Biochemist: Thioredoxin from Pseudomonadota poses a chemical problem: around its active-site cysteines, greasy side chains lie beside exposed polar backbone. How does an 89-residue minibinder cover the first without leaving the second short of hydrogen bonds?

The target is: MSDLIKTITDASFEQDVINANKPVLVDFWAEWCGPCRALTPILEEVAATHGEQVTFAKINIDEHPQAPAKFGVMSIPTLILFKNGQVEAVKMGLLSKSQLSAFVESHV

The starting binder is: SLEELRLEREIDKFFEEMKVFIPEFEEFMKRKGVDPGSEEAIEMAFRFYTALYLTKRYMRLAKKHLKNPRLAEKLEILEELLKYLEKRP

Co-folded model of the target and the binder:
Amino acid sequence: MSDLIKTITDASFEQDVINANKPVLVDFWAEWCGPCRALTPILEEVAATHGEQVTFAKINIDEHPQAPAKFGVMSIPTLILFKNGQVEAVKMGLLSKSQLSAFVESHV
Amino acid sequence: SLEELRLEREIDKFFEEMKVFIPEFEEFMKRKGVDPGSEEAIEMAFRFYTALYLTKRYMRLAKKHLKNPRLAEKLEILEELLKYLEKRP
């Protein structure tokens, strides 16, 4: 079920995202955030079709507060697409499947 | 320090935003028959969970500067705000 979405941490962020060989879409989320939880199945759907081109990942901002602070995450859910270790694009709020697919396709 | 002054200003701006948000949220929650899938309901949920996130974030940051009496005072306010937000569905 969650095999399509990689769980990352503050400790693993450099290796998993910054030094990654392909684009990484990072979902900044929290357990108590309803829209964040509603986004997860949508992320899984899009990862099933785009996972070879983009690594889909999530980081829990309660447990790992350093990455959201470093990248200026001021709302949740927030999706940040990293490409070659740099921020390529940012999207905030709950997205539909078509919106998420378009976001990924336009930046990879 | 300049970092502490910036944080103080950020938290004060957040408090001003919350003074607007909370009455709007409370009035929204009193309405009957609202479709939870509507754009209005989705936007309100986003604003609510963003407020909860920022409250927790500013609490974490303020705790790093407890010798600053202004940040210590703001932390007390943030703790009350957190209790308020966590009691809402």

Structural biologist: Every structure and binding verdict here is computed rather than measured. In the starting model, the binder's second helix lies across the target loops carrying Trp32, Val73 to Ile76, and Gly93.

Biochemist: What do F46M and R60L together do to the binder's affinity?

Structural biologist: They are predicted to lower it. On that helix, Phe46 rests against the target's Ser75, Ile76, Met92 and Gly93, while Arg60 grazes its Asp62 and Pro65. The variant has no reliable pose, and the blame cannot be divided between the substitutions.

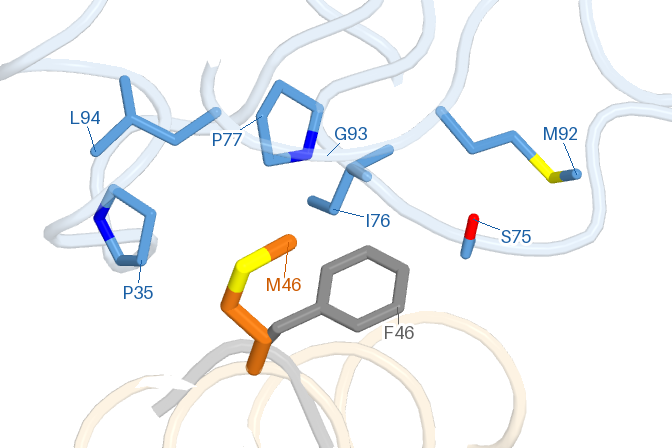
F46M near target Ser75, Ile76, Met92 and Gly93, with the old side chain gray, the new one orange and target residues blue. Each close-up shows one of several predicted models, with close polar atoms joined by dashes; some don't hold up in repeat predictions, and the text doesn't count them.

Biochemist: Does the F46N variant bind more tightly than the running best, still the starting design?

Structural biologist: No, less tightly, by prediction. Its placement is uncertain, but a small polar amide probably cannot replace the broad ring covering target Met92 and Gly93.

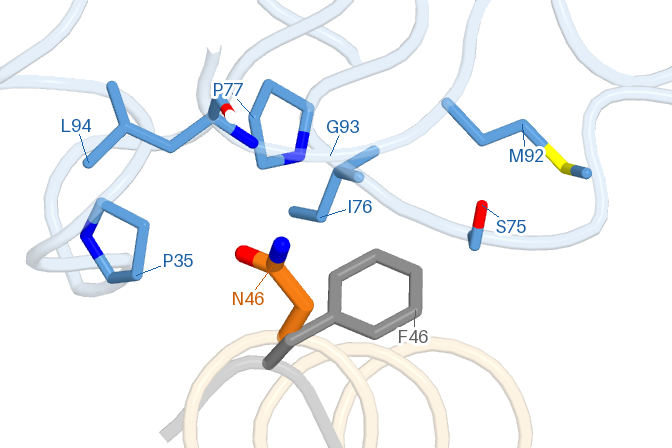
F46N near target Ser75, Ile76, Met92 and Gly93.

Biochemist: Is L54I an upgrade or a downgrade for binding?

Structural biologist: A predicted downgrade. Leu54, on the same helix, leans on target Met74. Isoleucine branches closer to the backbone and may fit less comfortably, though there is no dependable pose to check.

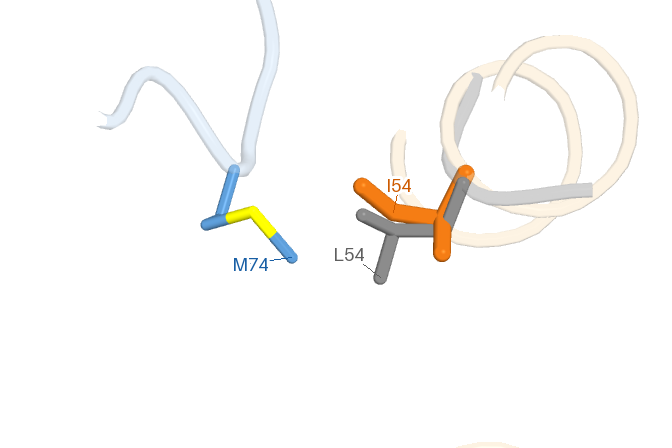
L54I beside target Met74.

Biochemist: What does Y53W do to affinity?

Structural biologist: It lowers the computed affinity. Binder Tyr53 nestles among target Ile61, Val73, Met74 and Ile76 and hydrogen-bonds to the Val73 backbone. The new contacts are uncertain, but tryptophan is bulkier and lacks the hydroxyl, so it may not reproduce that fit.

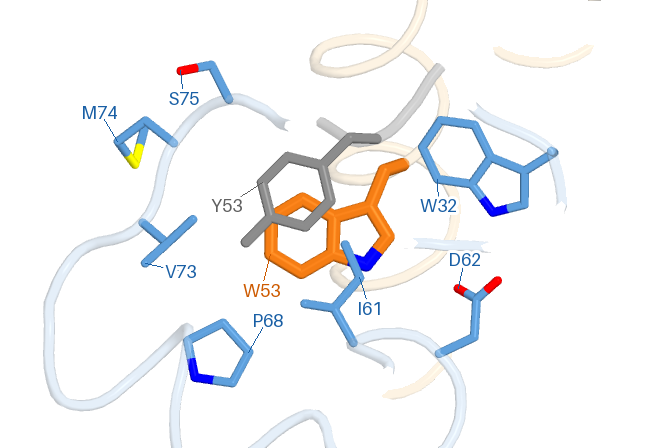
Y53W among target Trp32, Ile61, Val73 and Met74.

Biochemist: Does Y53E bind more tightly than the running best?

Structural biologist: No, it is expected to bind less tightly, and it cannot be placed with confidence. Glutamate presumably gives up the ring's packing while bringing a charge into a largely nonpolar patch.

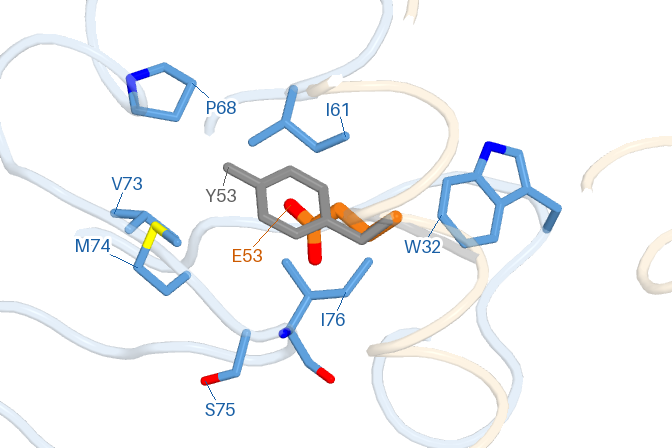
Y53E laid onto the earlier design's pose, near target Ile61, Val73, Met74 and Ile76.

Biochemist: Is A45W with R57W an upgrade or a downgrade?

Structural biologist: A downgrade in predicted binding. On the contact helix, Ala45 just brushes target Pro35, and Arg57 hydrogen-bonds to the backbone of target Val73. Two large rings might crowd the interface, but without a trustworthy pose the cause stays open.

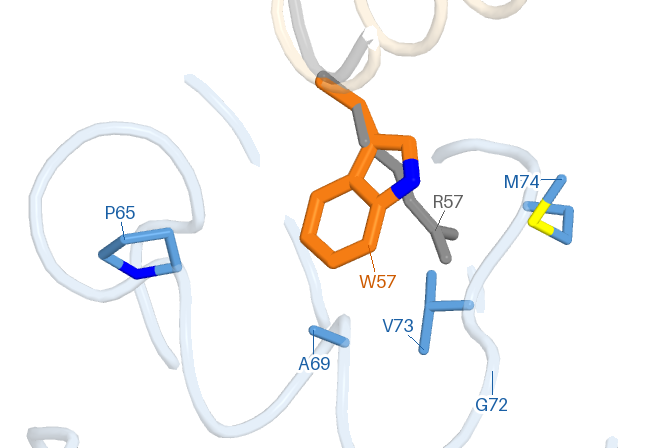
R57W laid onto the earlier design's pose, near target Pro65, Val73 and Met74.

Biochemist: What do A45D and L54Q do to affinity?

Structural biologist: They raise predicted affinity greatly, making this the running best. Binder Gln54 keeps leucine's contact with target Met74 and adds a hydrogen bond to its backbone, while Asp45, like alanine, only skims target Pro35. Elsewhere, binder Tyr53 gains target Trp32, while Phe46 loses target Ile76 and Tyr49 loses target Gly34. An amide suits exposed backbone, but neither substitution can claim the gain alone.

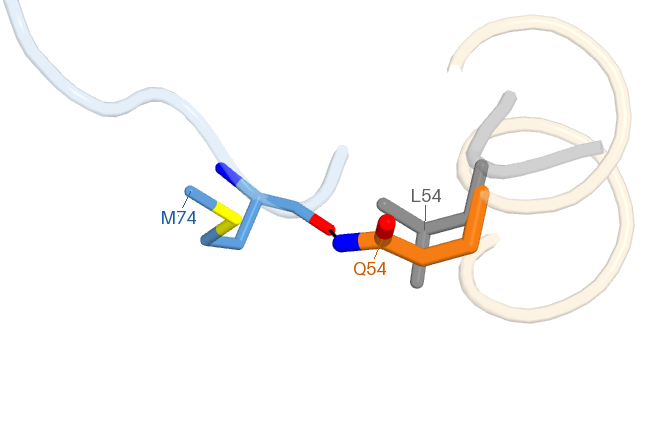
L54Q beside target Met74.

Biochemist: On that background, does R57M bind more tightly?

Structural biologist: Yes, more tightly in the model, and it is carried forward. In the design it replaces, binder Arg57 lies against target Met74, no longer showing its original hydrogen bond. Methionine keeps that contact, and an uncharged, flexible chain may suit the nonpolar neighbor better.

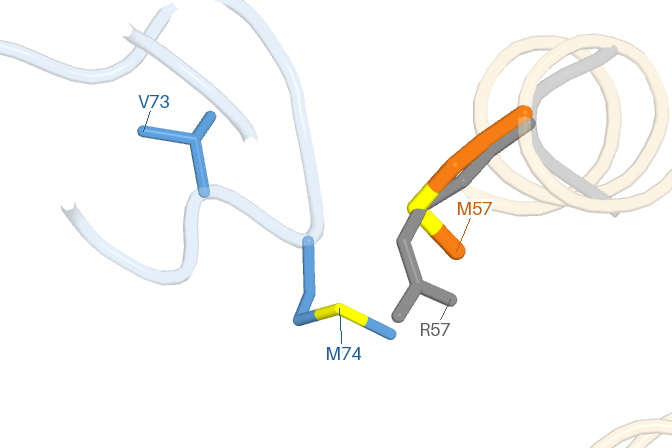
R57M near target Val73 and Met74.

Biochemist: Is T50S an upgrade or a downgrade?

Structural biologist: A downgrade for modelled binding. Both residues meet target Ser75 from the middle of the contact helix, so the contacts don't explain it. Threonine's extra methyl may fill space that serine leaves empty.

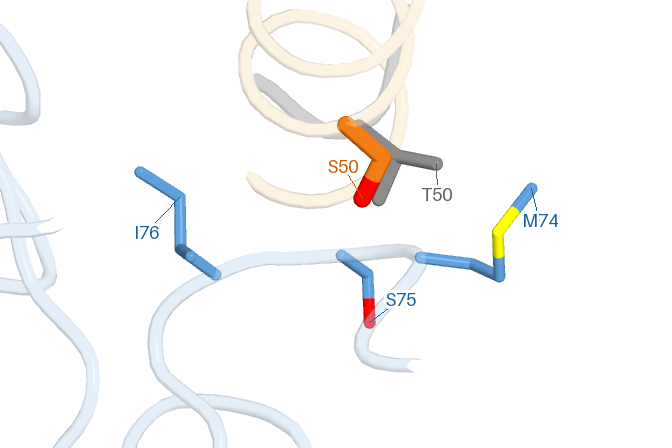
T50S near target Met74, Ser75 and Ile76.

Biochemist: What does P89M, at the binder's C-terminus, do to affinity?

Structural biologist: It raises the predicted affinity and joins the running best. Proline has no consistent target contact, whereas methionine just reaches target Trp32. It may shelter a little more of that ring, though so faint a contact is a thin explanation.

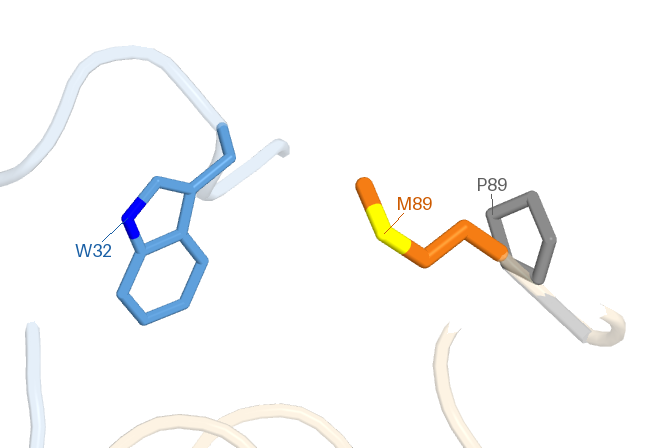
P89M near target Trp32.

Biochemist: Does G33D bind more tightly than the running best?

Structural biologist: No, about as tightly, by prediction, so glycine stays. This binder loop position makes no lasting contact with the target as either residue, so the added charge probably faces water.

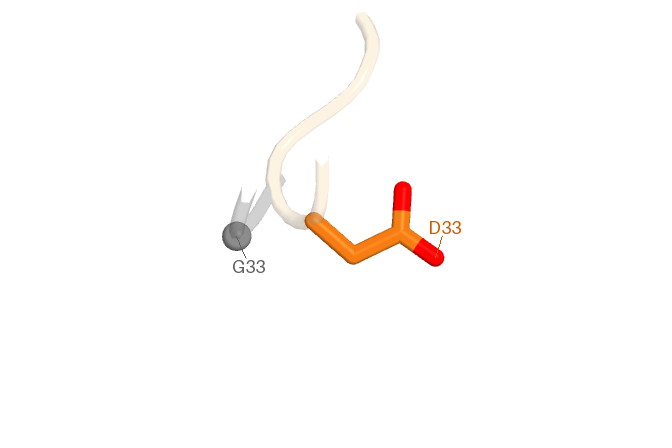
G33D, with no target residue close enough to draw.

Biochemist: Is L52M an upgrade or a downgrade?

Structural biologist: Neither; it is a sideways move in computed binding, and leucine stays. Both side chains reach from the contact helix to target Trp32, although binder Tyr53 loses its own contact with that ring in the variant. Either nonpolar chain seems adequate.

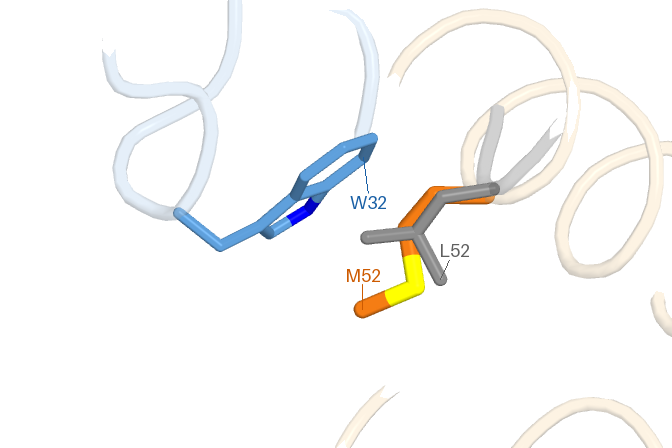
L52M beside target Trp32.

Biochemist: What does I11V combined with T50S do to affinity?

Structural biologist: It lowers the expected affinity. Position 11, in the binder's first helix, has no stable target contact either way, and Ser50 still meets target Ser75. Since T50S lost by itself earlier, it is the likelier cause, though an effect of I11V isn't excluded.

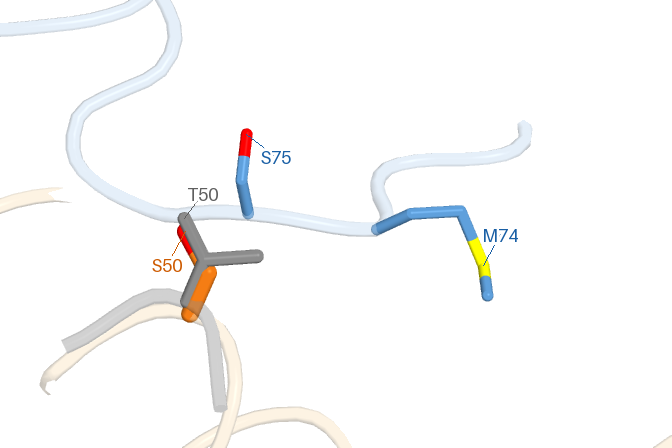
T50S near target Met74 and Ser75.

Biochemist: Does Y49M bind more tightly than the running best?

Structural biologist: No, far less tightly, according to the prediction. Binder Tyr49 spans Trp32, Cys33 and Pro35 at the target's active site, while methionine retains only Trp32. A broad, rigid ring can apparently cover this surface in a way that a narrow chain cannot.

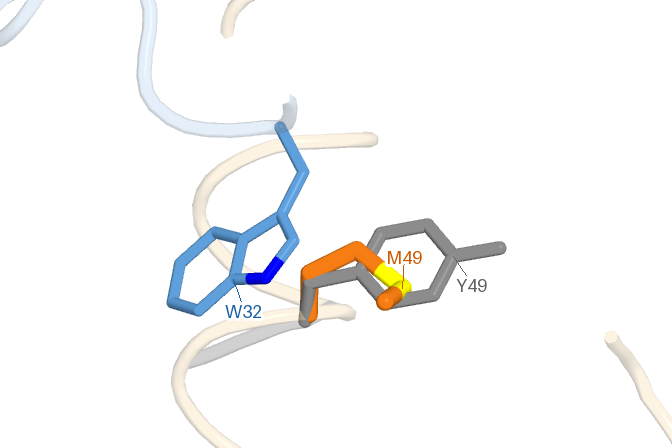
Y49M beside target Trp32, with the old binder laid onto the new pose.

Biochemist: Is F46S an upgrade or a downgrade?

Structural biologist: A predicted downgrade. Binder Phe46 covers target Ser75, Met92 and Gly93, whereas serine makes no persistent contact. It is probably too short to bridge the gap.

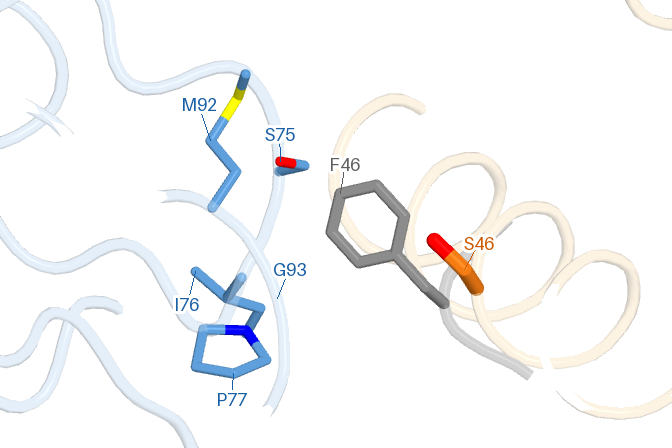
F46S near target Ser75, Met92 and Gly93.

Biochemist: What do F46I and R60Q do to affinity?

Structural biologist: They lower modelled affinity sharply. Binder Ile46 keeps target Gly93 but trades Ser75 and Met92 for Pro35 and Leu94, and binder Asp45 now settles against Pro35 too. Gln60 loses arginine's contact with target Pro65. The new contacts apparently fail to compensate, but either substitution could account for much of the loss.

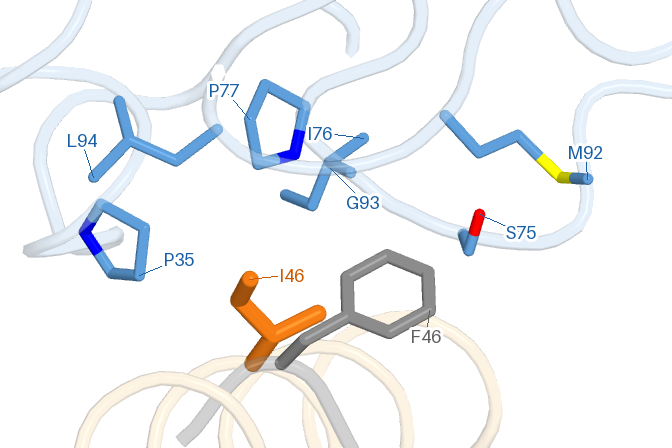
F46I among target Pro35, Ser75, Met92, Gly93 and Leu94.

Biochemist: Does Q54R bind more tightly than the running best?

Structural biologist: No, about as tightly in the model, so glutamine stays. Arginine still lies along target Met74 but drops the backbone hydrogen bond. That cautions against crediting this bond for the earlier gain from A45D with L54Q.

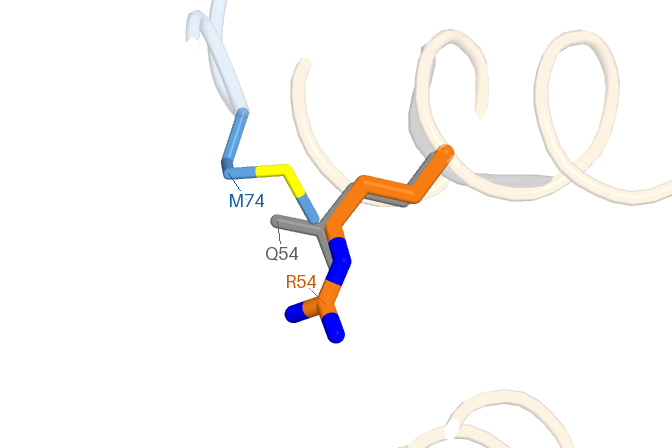
Q54R beside target Met74.

Biochemist: Is Y53L an upgrade or a downgrade?

Structural biologist: A large downgrade in predicted binding. Leucine keeps target Trp32, Ile61, Met74, Ser75 and Ile76, but loses both the packing against Val73 and the hydrogen bond to its backbone. A new hydrogen bond from binder Thr50 to target Ser75 does not rescue it. Tyrosine's reach and hydroxyl therefore seem to matter beyond simple greasiness.

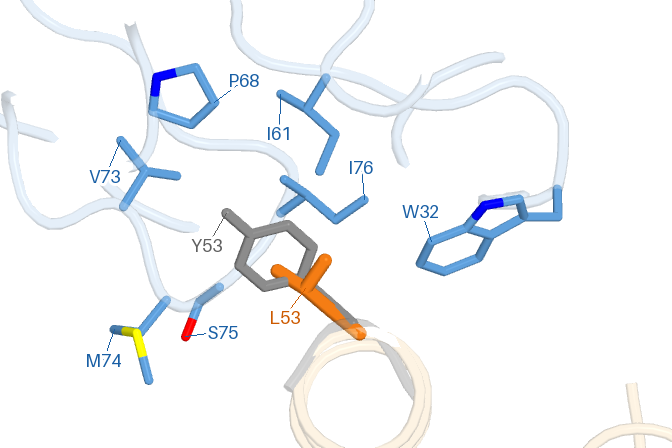
Y53L among target Trp32, Ile61, Val73, Met74 and Ile76.

Biochemist: What does F46L do to affinity?

Structural biologist: It lowers the computed affinity. Leucine holds target Gly93 and picks up Pro35, but lets go of Ser75 and Met92, much as isoleucine does. This patch seems to prefer a flat ring, which can lie close to the backbone where glycine leaves it exposed.

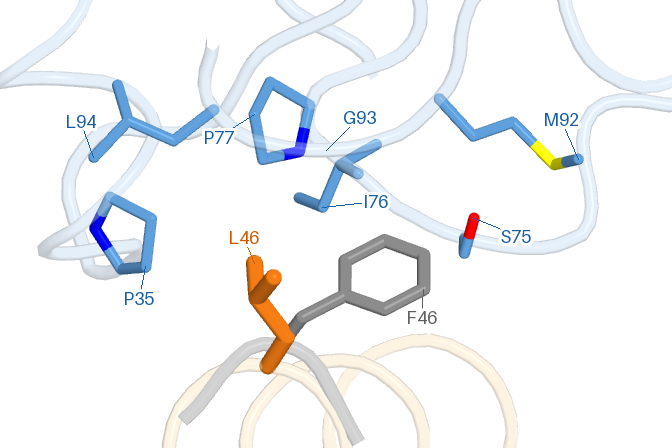
F46L near target Pro35, Ser75, Met92 and Gly93.

Biochemist: Which design is the best overall?

Structural biologist: The one carrying A45D, L54Q, R57M and P89M. It is predicted to bind far better than the start, and its interface is modelled with confidence.

Its sequence is: SLEELRLEREIDKFFEEMKVFIPEFEEFMKRKGVDPGSEEAIEMDFRFYTALYQTKMYMRLAKKHLKNPRLAEKLEILEELLKYLEKRM

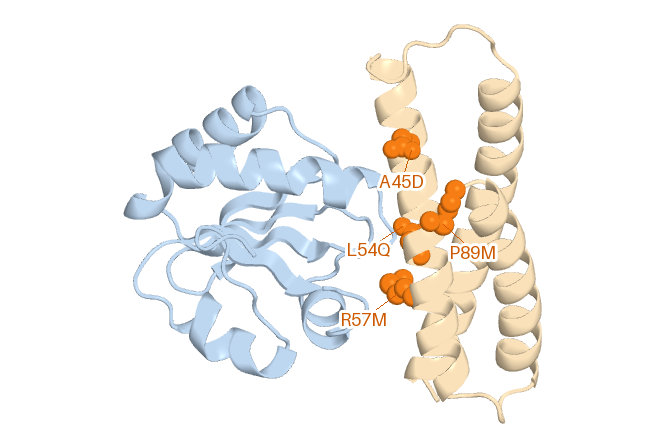
The whole final complex, with the target pale blue, the binder pale orange and side chains that differ from the start as orange spheres.

Biochemist: So what does this target want from a binder?

Structural biologist: The predictions favor a helix presenting three aromatic side chains. Phe46 covers target Ser75, Met92 and Gly93; Tyr49 spans target Trp32, Cys33 and Pro35; and Tyr53 sits among target Trp32, Ile61 and the Val73 to Ile76 loop. That last tyrosine answers both halves of the chemical problem, burying its ring while hydrogen-bonding to backbone.

Around them, the predictions favor threonine over serine at binder position 50 and accept leucine or methionine at 52, which joins Lys56 against target Trp32. Beside target Met74, they favor methionine at 57 and glutamine or arginine at 54, both seen only alongside Asp45. Methionine at the binder's C-terminus also helps, for less obvious reasons.

Avoid trading the three rings for smaller side chains, even nonpolar ones, and don't assume that bigger is better, since tryptophan at 53 also lowers predicted binding.